# Substitutions in a nanobody designed against a Thermococci GTP-binding protein

Target, a GTP-binding protein from Thermococci (possibly a single domain): MKRIKLGHHYYYVVTPDDLSTRKFRGKNIVLEGVVEDKPLVEFLPMELPSWRTTFKIHGFSVEFAGSPCVGKGDTVKVYGRFVGDGIIATAIETERAIFTTEE

Starting nanobody (VHH): EVQLLESGGGEVQPGGSLRLSCAASGFTLSRATNSWYRQAPGKQREWVSTILSDGTTYYAESVKGRFTISRDNAKNTLYLQMSSLRAEDTAVYYCATRRRVVNGRFIRWSTYWGQGTLVTVKP

A model of the two together, with the target as the first chain:
């Protein structure tokens, strides 16, 4: 099973089909996809980090602690922990930049 | 080099007022998200107030109506006006700023902290 390193973590390179089972639940994965709808960007004043962005790729929800510059129709690679119906992202890679969470 | 320097702490009677200052250098305060946090002895650091770059403000419920966050862009300084102070407001107060940091293709949010200023509200 192919893995790649980003920062201090390794990520399984997966397809949407790989995620149809429970095989990768709880694992660090990277999934490429197209942002399906305008991302929701929220400010959460009580939290660190205080920004949260959510969107979908391949029908999976993506939650990222930060404010990446992504919009509907952008092709992205999402690095994060697979939680069954979504991904708790640690990085969002676009054509121009890689957005990472704090620390 | 980003630096934050708090001042204005001291002793005050219950019901009194203090104004805390946080002088920022190495970045433009009005283009960042700026917050006050506090930490009482033996307790975890807690969020107090935030001001966004567009001027929108937020307050913890425990300080709403008593504390006012503001900034002076010309002095690059963040303020916390505290009034109706209570014993439970005794803590070290920290300013914090959140900025995007760019390193090549990588963009991340980073939080920078001041050293803190002590506020003591007498019993």
């Amino acid at each position: 099973m192919k893995r790649i390193k980003l920062g201090h973590h390794y990520y399984y390179v997966v397809t949407p089909d790989d995620l149809s089972t429970r095989k990768f639940r709880g694992k660090n994965i990277v999934l490429e996809g197209v942002v399906e709808d305008k991302p929701l960007v929220e400010f959460l004043p009580m939290e660190l980090p205080s920004w949260r962005t959510t969107f979908k790729i391949h029908g999976f929800s993506v939650e990222f602690a930060g404010s990446p510059c992504v919009g509907k129709g952008d092709t992205v690679k999402v690095y994060g922990r697979f939680v069954g119906d979504g991904i708790i992202a640690t990085a969002i890679e676009t054509e121009r930049a890689i957005f990472t969470t704090e620390e | 080099e980003v630096q934050l320097l708090e001042s204005g702490g001291g002793e005050v009677q219950p019901g009194g007022s203090l104004r805390l200052s946080c002088a920022a250098s190495g970045f433009t305060l009005s283009r960042a998200t700026n917050s006050w946090y506090r930490q009482a002895p033996g307790k975890q650091r807690e969020w107090v107030s935030t001001i966004l770059s567009d001027g929108t403000t937020y307050y913890a419920e425990s300080v709403k109506g008593r504390f006012t966050i503001s900034r002076d862009n010309a002095k690059n300084t963040l303020y916390l006006q505290m009034s109706s102070l209570r014993a439970e407001d005794t803590a070290v107060y920290y300013c914090a700023t959140r900025r995007r940091v760019v390193n090549g293709r990588f963009i991340r949010w980073s939080t920078y902290w001041g050293q803190g200023t002590l506020v003591t509200v007498k019993p």

The site had two main parts. The nanobody's framework and CDR2 met target Phe43 and the loop carrying Pro45, Met46 and Leu48, while CDR3 paired backbone to backbone with the target strand from Ile98 to Thr100. Numbering runs sequentially along each chain, not by an antibody scheme, and all substitutions were in the nanobody.

Every structure and outcome here was computed by a predictive model; none was measured in an assay. Each variant was built from, and compared with, the best design so far, called the incumbent.

## p.Thr50Phe and p.Ile107Phe

Thr50 in CDR2 touched target Phe43, while Ile107 in CDR3 paired with the target strand and lay against its Ala97 and Phe99. The variant ranked far lower. It could not be placed reliably on the target; one or both rings may have been too bulky.

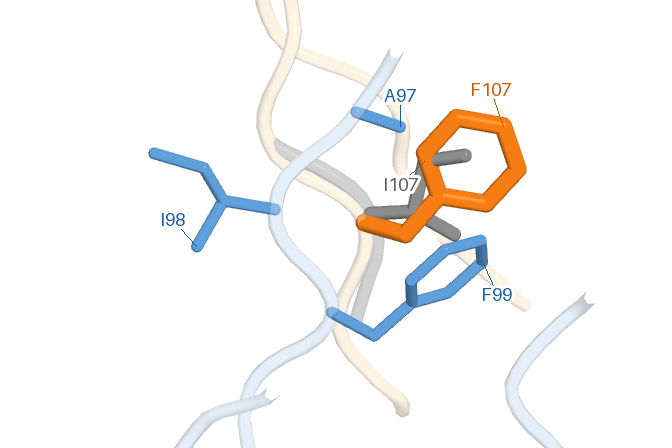
The p.Ile107Phe substitution, with the old side chain gray, the new one orange, and target Ala97, Ile98 and Phe99 blue. Here and below, any dashes link polar atoms that lie close in one sampled model; the text follows the consensus of the predictions, so the two can differ.

## p.Tyr58Asp and p.Arg105His

Tyr58 in CDR2 rested on target Phe43. Arg105 in CDR3 formed a salt bridge with target Glu93 and hydrogen bonds to the Thr94 and Ile98 backbones. Predicted binding was greatly reduced. No dependable complex emerged, perhaps because aromatic packing and a charge pair were removed together.

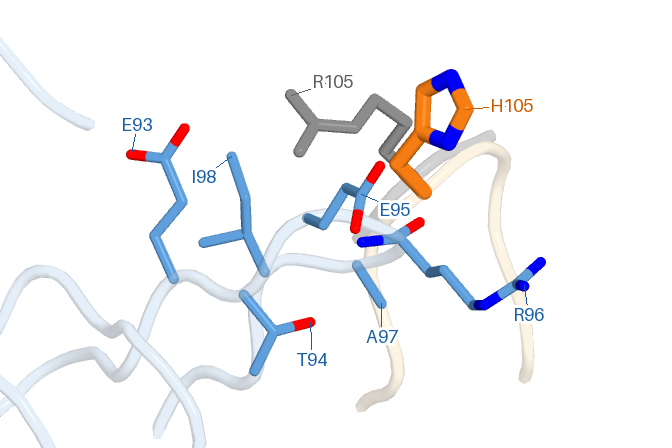
The p.Arg105His substitution, overlaid on the incumbent's pose, beside target Glu93 to Ile98.

## p.Phe106Met

Phe106 in CDR3 contacted target Leu6, Ile98 and Thr100. Methionine left predicted binding essentially unchanged and was not retained. It kept the Ile98 and Thr100 contacts, suggesting that reaching Leu6 mattered little.

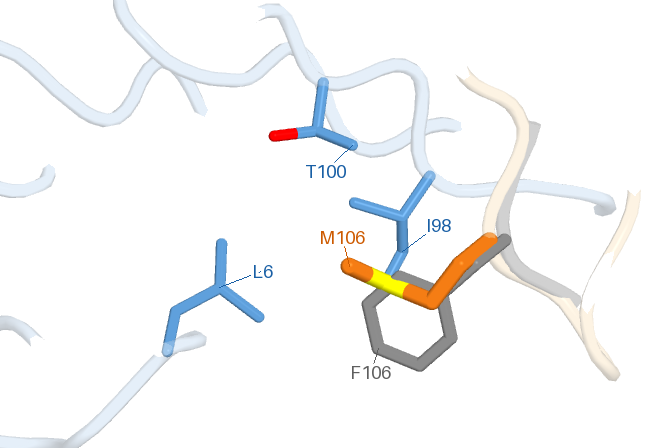
The p.Phe106Met substitution with target Leu6, Ile98 and Thr100.

## p.Tyr58Ile and p.Arg98Val

Tyr58 lay against target Phe43, and Arg98 in CDR3 against target Leu48. This variant ranked higher and became the incumbent. Ile58 still met Phe43, Val98 and nanobody Trp109 reached target Pro49, and nanobody Thr111 gained target Leu48. Valine plausibly suited this nonpolar loop better than a long, charged arginine, although neither substitution was tested alone.

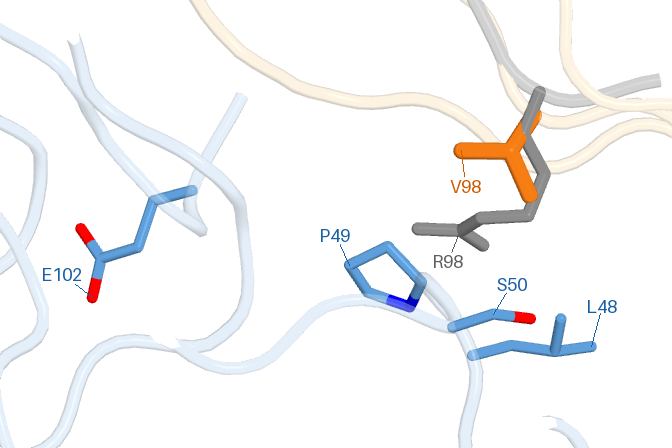
The p.Arg98Val substitution with target Leu48, Pro49, Ser50 and Glu102.

## p.Leu52Gly

In the new incumbent, Leu52 in CDR2 touched target Trp51. Glycine reduced predicted binding. It made no stable contact, and new packing by nanobody Tyr37 and Val98 against target Leu48 apparently did not compensate.

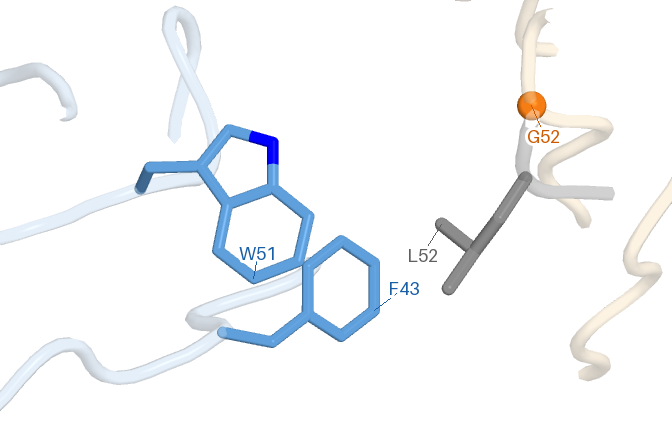
The p.Leu52Gly substitution with target Phe43 and Trp51.

## p.Ile107Asp and p.Trp109Leu

Ile107 paired with the target strand, and Trp109 in CDR3 spanned target Pro49, Phe64, Gly66, Ser67 and Phe99. The variant ranked about level with the incumbent, which stayed. Asp107 preserved the backbone pairing, which may explain why a charge was tolerated, and Leu109 settled against target Pro49, Trp51 and Gly66.

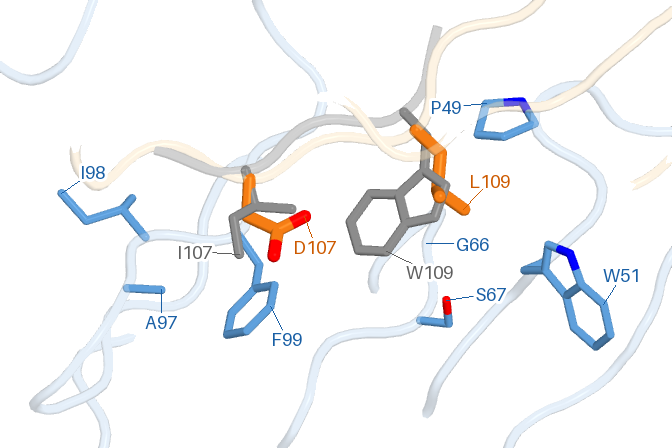
The p.Ile107Asp and p.Trp109Leu substitutions with target Pro49, Trp51, Gly66, Ser67 and Ala97 to Phe99.

## p.Thr50Ala

Thr50 sat against target Phe43. With alanine, predicted binding was about the same, so threonine remained. Alanine still reached Phe43, implying that the hydroxyl was dispensable in this design.

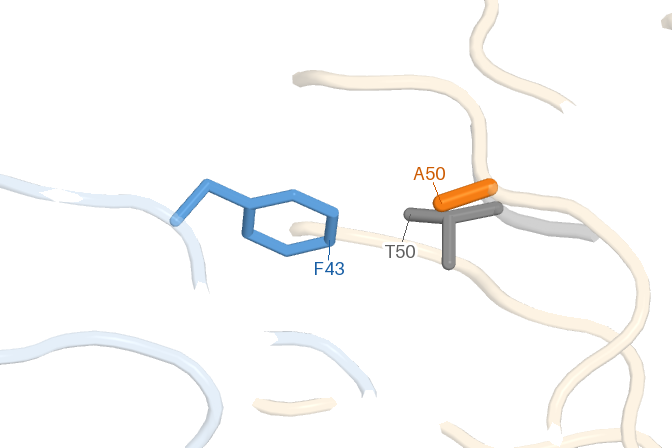
The p.Thr50Ala substitution beside target Phe43.

## p.Ile58Tyr and p.Ile107Val

Ile58 touched target Phe43, and the Ile107 side chain touched target Ala97 and Phe99. Predicted binding improved, giving an incumbent with Tyr58, Val98 and Val107. The restored tyrosine covered target Phe43 and Pro45, while valine gave up Ala97 but kept the strand pairing. Framework Tyr37 and Trp47 now hydrogen-bonded to the target backbone at Met46 and Pro45, respectively. Better seating on this loop may explain the gain, which belonged to the pair.

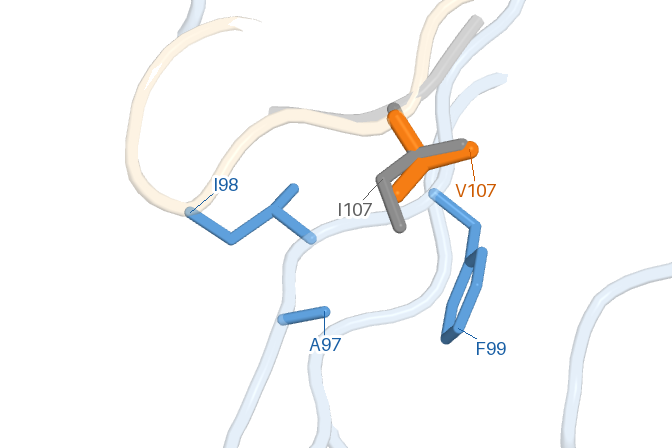
The p.Ile107Val substitution with target Ala97, Ile98 and Phe99.

## p.Arg105Lys and p.Tyr112Leu

Arg105 engaged target Glu93, Thr94 and Ile98, whereas Tyr112 in CDR3 had no consistent partner. The variant ranked lower. Lys105 kept only the backbone bond to Ile98, Leu112 made no lasting contact, and some bonds to the target loop disappeared. Positive charge alone seemed a poor replacement for arginine's branched hydrogen-bonding group, though Leu112 may have contributed.

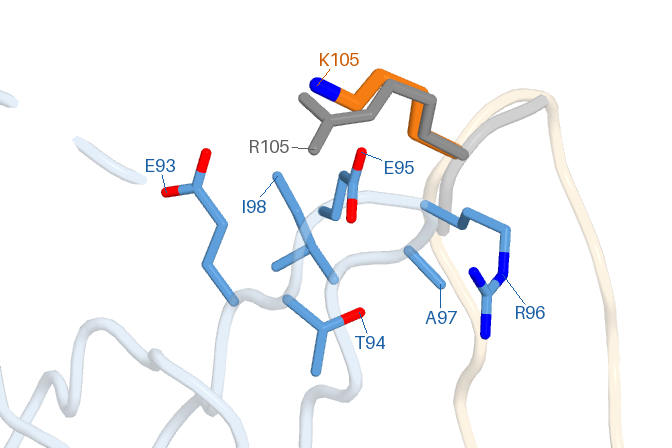
The p.Arg105Lys substitution beside target Glu93 to Ile98.

## p.Arg105Ile and p.Trp109Lys

Arg105 bridged to target Glu93, and Trp109 covered the patch around target Phe64 and Phe99. A large reduction in predicted binding followed. The nanobody shifted: Ile105 lacked the salt bridge, Lys109 met target Trp51 and Ser67 instead, and hydrogen bonds to target Pro45 and Met46 were lost. Either substitution could have unseated the interface.

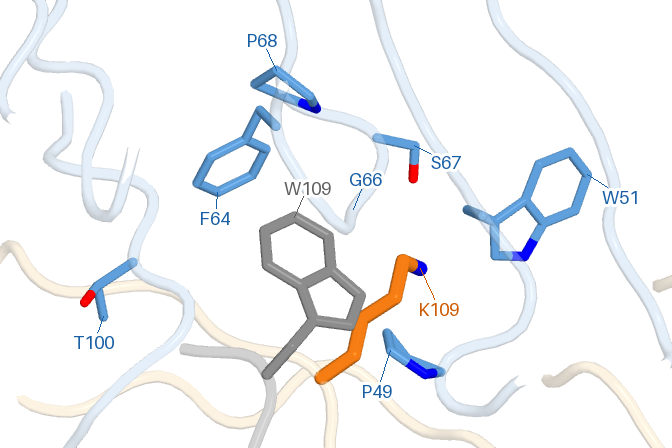
The p.Trp109Lys substitution with target Pro49, Trp51, Phe64, Gly66 to Pro68 and Thr100.

## p.Tyr58Arg and p.Ala96Met

Tyr58 covered target Phe43 and Pro45, while Ala96 in CDR3 only grazed target Leu48. The pair ranked far below the incumbent. The modelled placement was too uncertain to interpret, leaving charge on a nonpolar patch and crowding near Leu48 as possible causes.

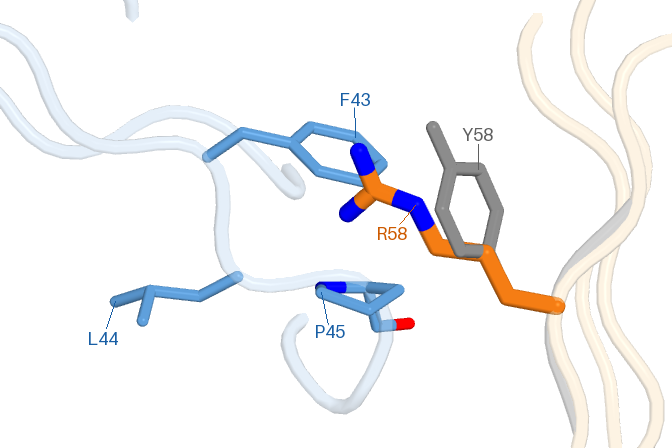
The p.Tyr58Arg substitution, overlaid on the incumbent's pose, with target Phe43, Leu44 and Pro45.

## p.Tyr58Leu

Tyr58, lying across target Phe43 and Pro45, was next replaced alone. Predicted binding was reduced. Leucine held Phe43 but not Pro45, and the framework's hydrogen bonds to the loop rearranged, suggesting that the broader aromatic ring fitted better.

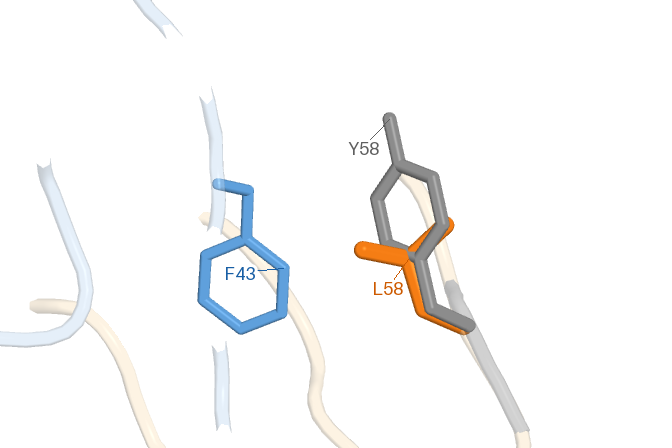
The p.Tyr58Leu substitution beside target Phe43, with the incumbent overlaid on the variant's pose.

## p.Thr50Asp and p.Arg105Glu

Thr50 hydrogen-bonded to the backbone of target Pro45, and Arg105 paired with target Glu93. This variant ranked much lower. No reliable arrangement was found; repulsion between Glu105 and target Glu93 was a plausible cause, as was burying the charge of Asp50.

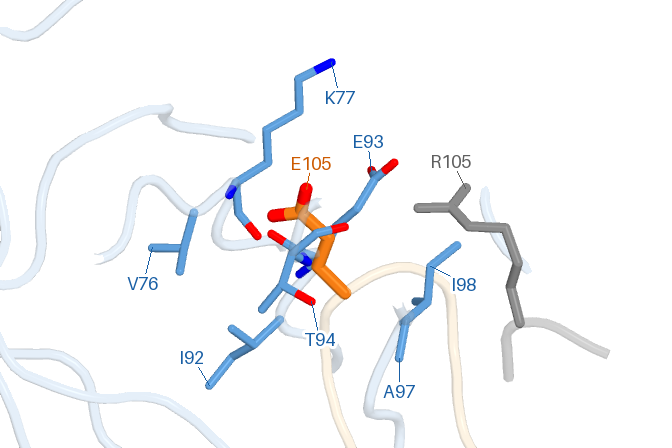
The p.Arg105Glu substitution, overlaid on the incumbent's pose, near target Val76, Lys77, Ile92 to Thr94, Ala97 and Ile98.

## p.Leu52Gly in the Tyr58 and Val107 background

Leu52 now touched target Phe43 rather than Trp51. Glycine improved predicted binding and was carried forward. It again made no stable contact, but nanobody Thr50 gained packing against target Pro45. Removing leucine may have let CDR2 settle closer, this time with no Trp51 contact to lose.

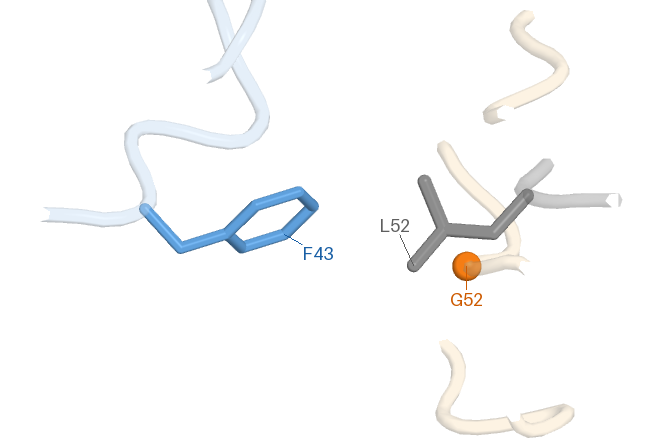
The p.Leu52Gly substitution beside target Phe43.

## p.Ser35Ile and p.Arg105Leu

Ser35 in CDR1 lightly brushed target Pro45 and Leu48. Arg105 had added a hydrogen bond to the target Glu95 backbone to its earlier contacts. Predicted binding was sharply reduced. Leu105 retained only the backbone bond to target Ile98, and Ile35 met Leu48 while nanobody Val98 lost it. Both the missing polar contacts and competition for Leu48 may have mattered.

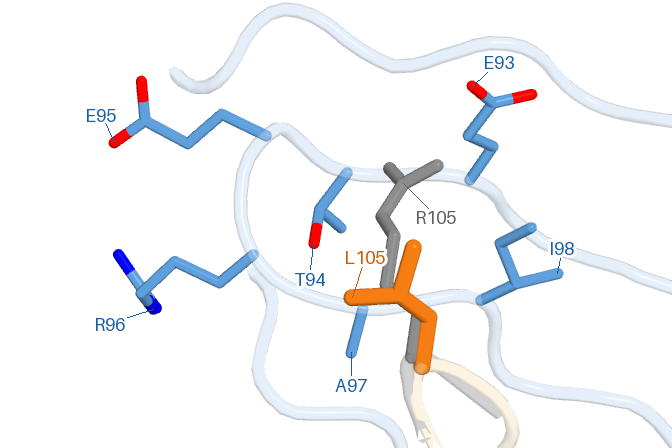
The p.Arg105Leu substitution beside target Glu93 to Ile98.

## p.Val98Lys and p.Arg108Gly

Val98 contacted target Leu48 and Pro49. Arg108 in CDR3 lay along target Thr100, Glu102 and Glu103, hydrogen-bonding to the Glu102 backbone. The variant fell far in rank. Lys98 kept the loop contacts, but Gly108 scarcely reached the target, and nanobody Trp109 left target Phe64, Gly66 and Ser67. Glycine may have loosened CDR3, or lysine may have suited the nonpolar loop poorly.

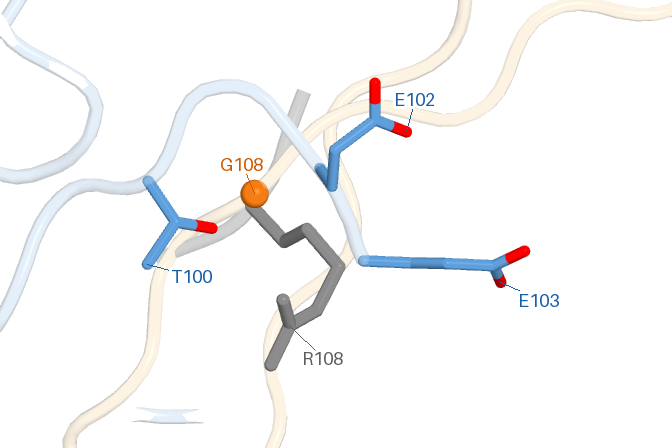
The p.Arg108Gly substitution with target Thr100, Glu102 and Glu103.

## p.Val107Ile and p.Thr111Leu

Val107 touched target Phe99, and Thr111 in CDR3 touched target Leu48. Predicted binding was effectively unchanged, and the incumbent stood. Ile107 regained target Ala97 and Leu111 kept Leu48, so the extra bulk appeared to bring no net benefit.

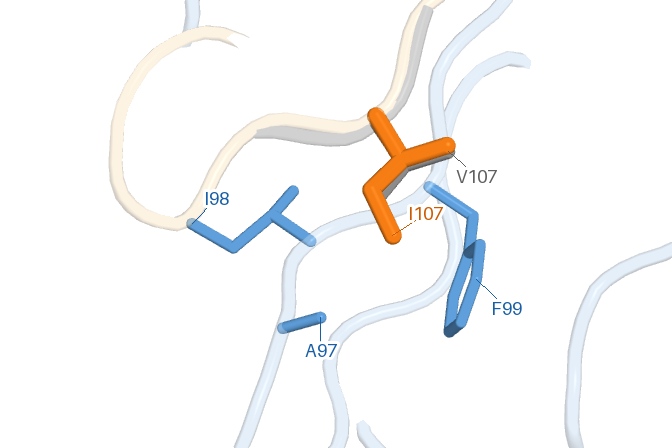
The p.Val107Ile substitution with target Ala97, Ile98 and Phe99.

## p.Arg105Phe and p.Arg108Tyr

Arg105 bonded to target Glu93, Thr94 and Glu95, and Arg108 lay along the target's C-terminal residues. The variant ranked about the same and was not adopted. Phe105 lost the salt bridge but packed along target Glu95 to Ile98, while Tyr108 stayed against target Glu102 and Glu103. Broad aromatic packing may have offset the lost polar bonds.

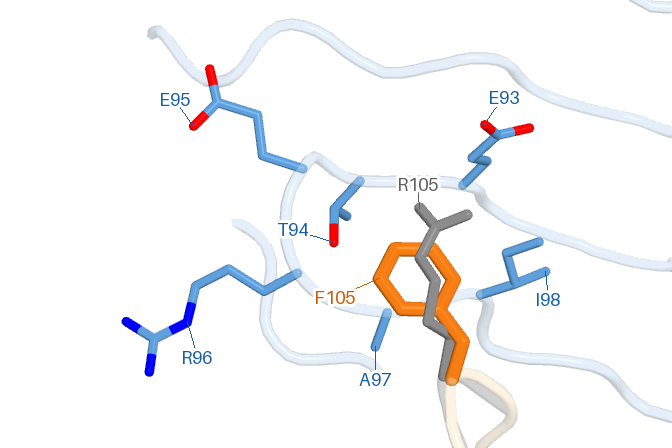
The p.Arg105Phe substitution beside target Glu93 to Ile98.

## Final design and target preferences

The best design carried p.Leu52Gly, p.Arg98Val and p.Ile107Val. It ranked far higher than the start, with a confidently predicted interface.

Final sequence: EVQLLESGGGEVQPGGSLRLSCAASGFTLSRATNSWYRQAPGKQREWVSTIGSDGTTYYAESVKGRFTISRDNAKNTLYLQMSSLRAEDTAVYYCATVRRVVNGRFVRWSTYWGQGTLVTVKP

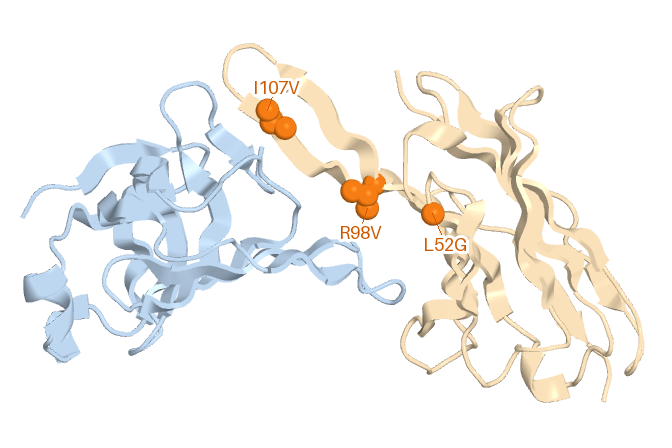
The final complex, with the target pale blue, the nanobody pale orange and the side chains that differ from the start as orange spheres.

On the target surface from Phe43 to Pro49, the predictions favored uncharged nanobody residues: tyrosine at 58, a small side chain at 50 and probably a compact nonpolar one at 98, supported by framework Tyr37, Trp47 and Trp113. Glycine at 52 was favored only in the background where leucine no longer touched target Trp51.

Along the target strand, they favored CDR3 backbone pairing with Ile98 and Thr100. Nanobody position 107 accepted valine, isoleucine and, alongside Leu109, aspartate, while 106 accepted methionine. Arginine at 105, facing target Glu93, was matched only by phenylalanine accompanied by Tyr108. A large side chain at 108 and a hydrophobic one at 109 also appeared preferable.

The predictions disfavored variants with charge at nanobody positions 50, 58, 98 or 109, added bulk at 35 or 96, phenylalanine at both 50 and 107, glycine at 108, or any other tested replacement for Arg105. These all came from paired substitutions, so their individual costs remained uncertain.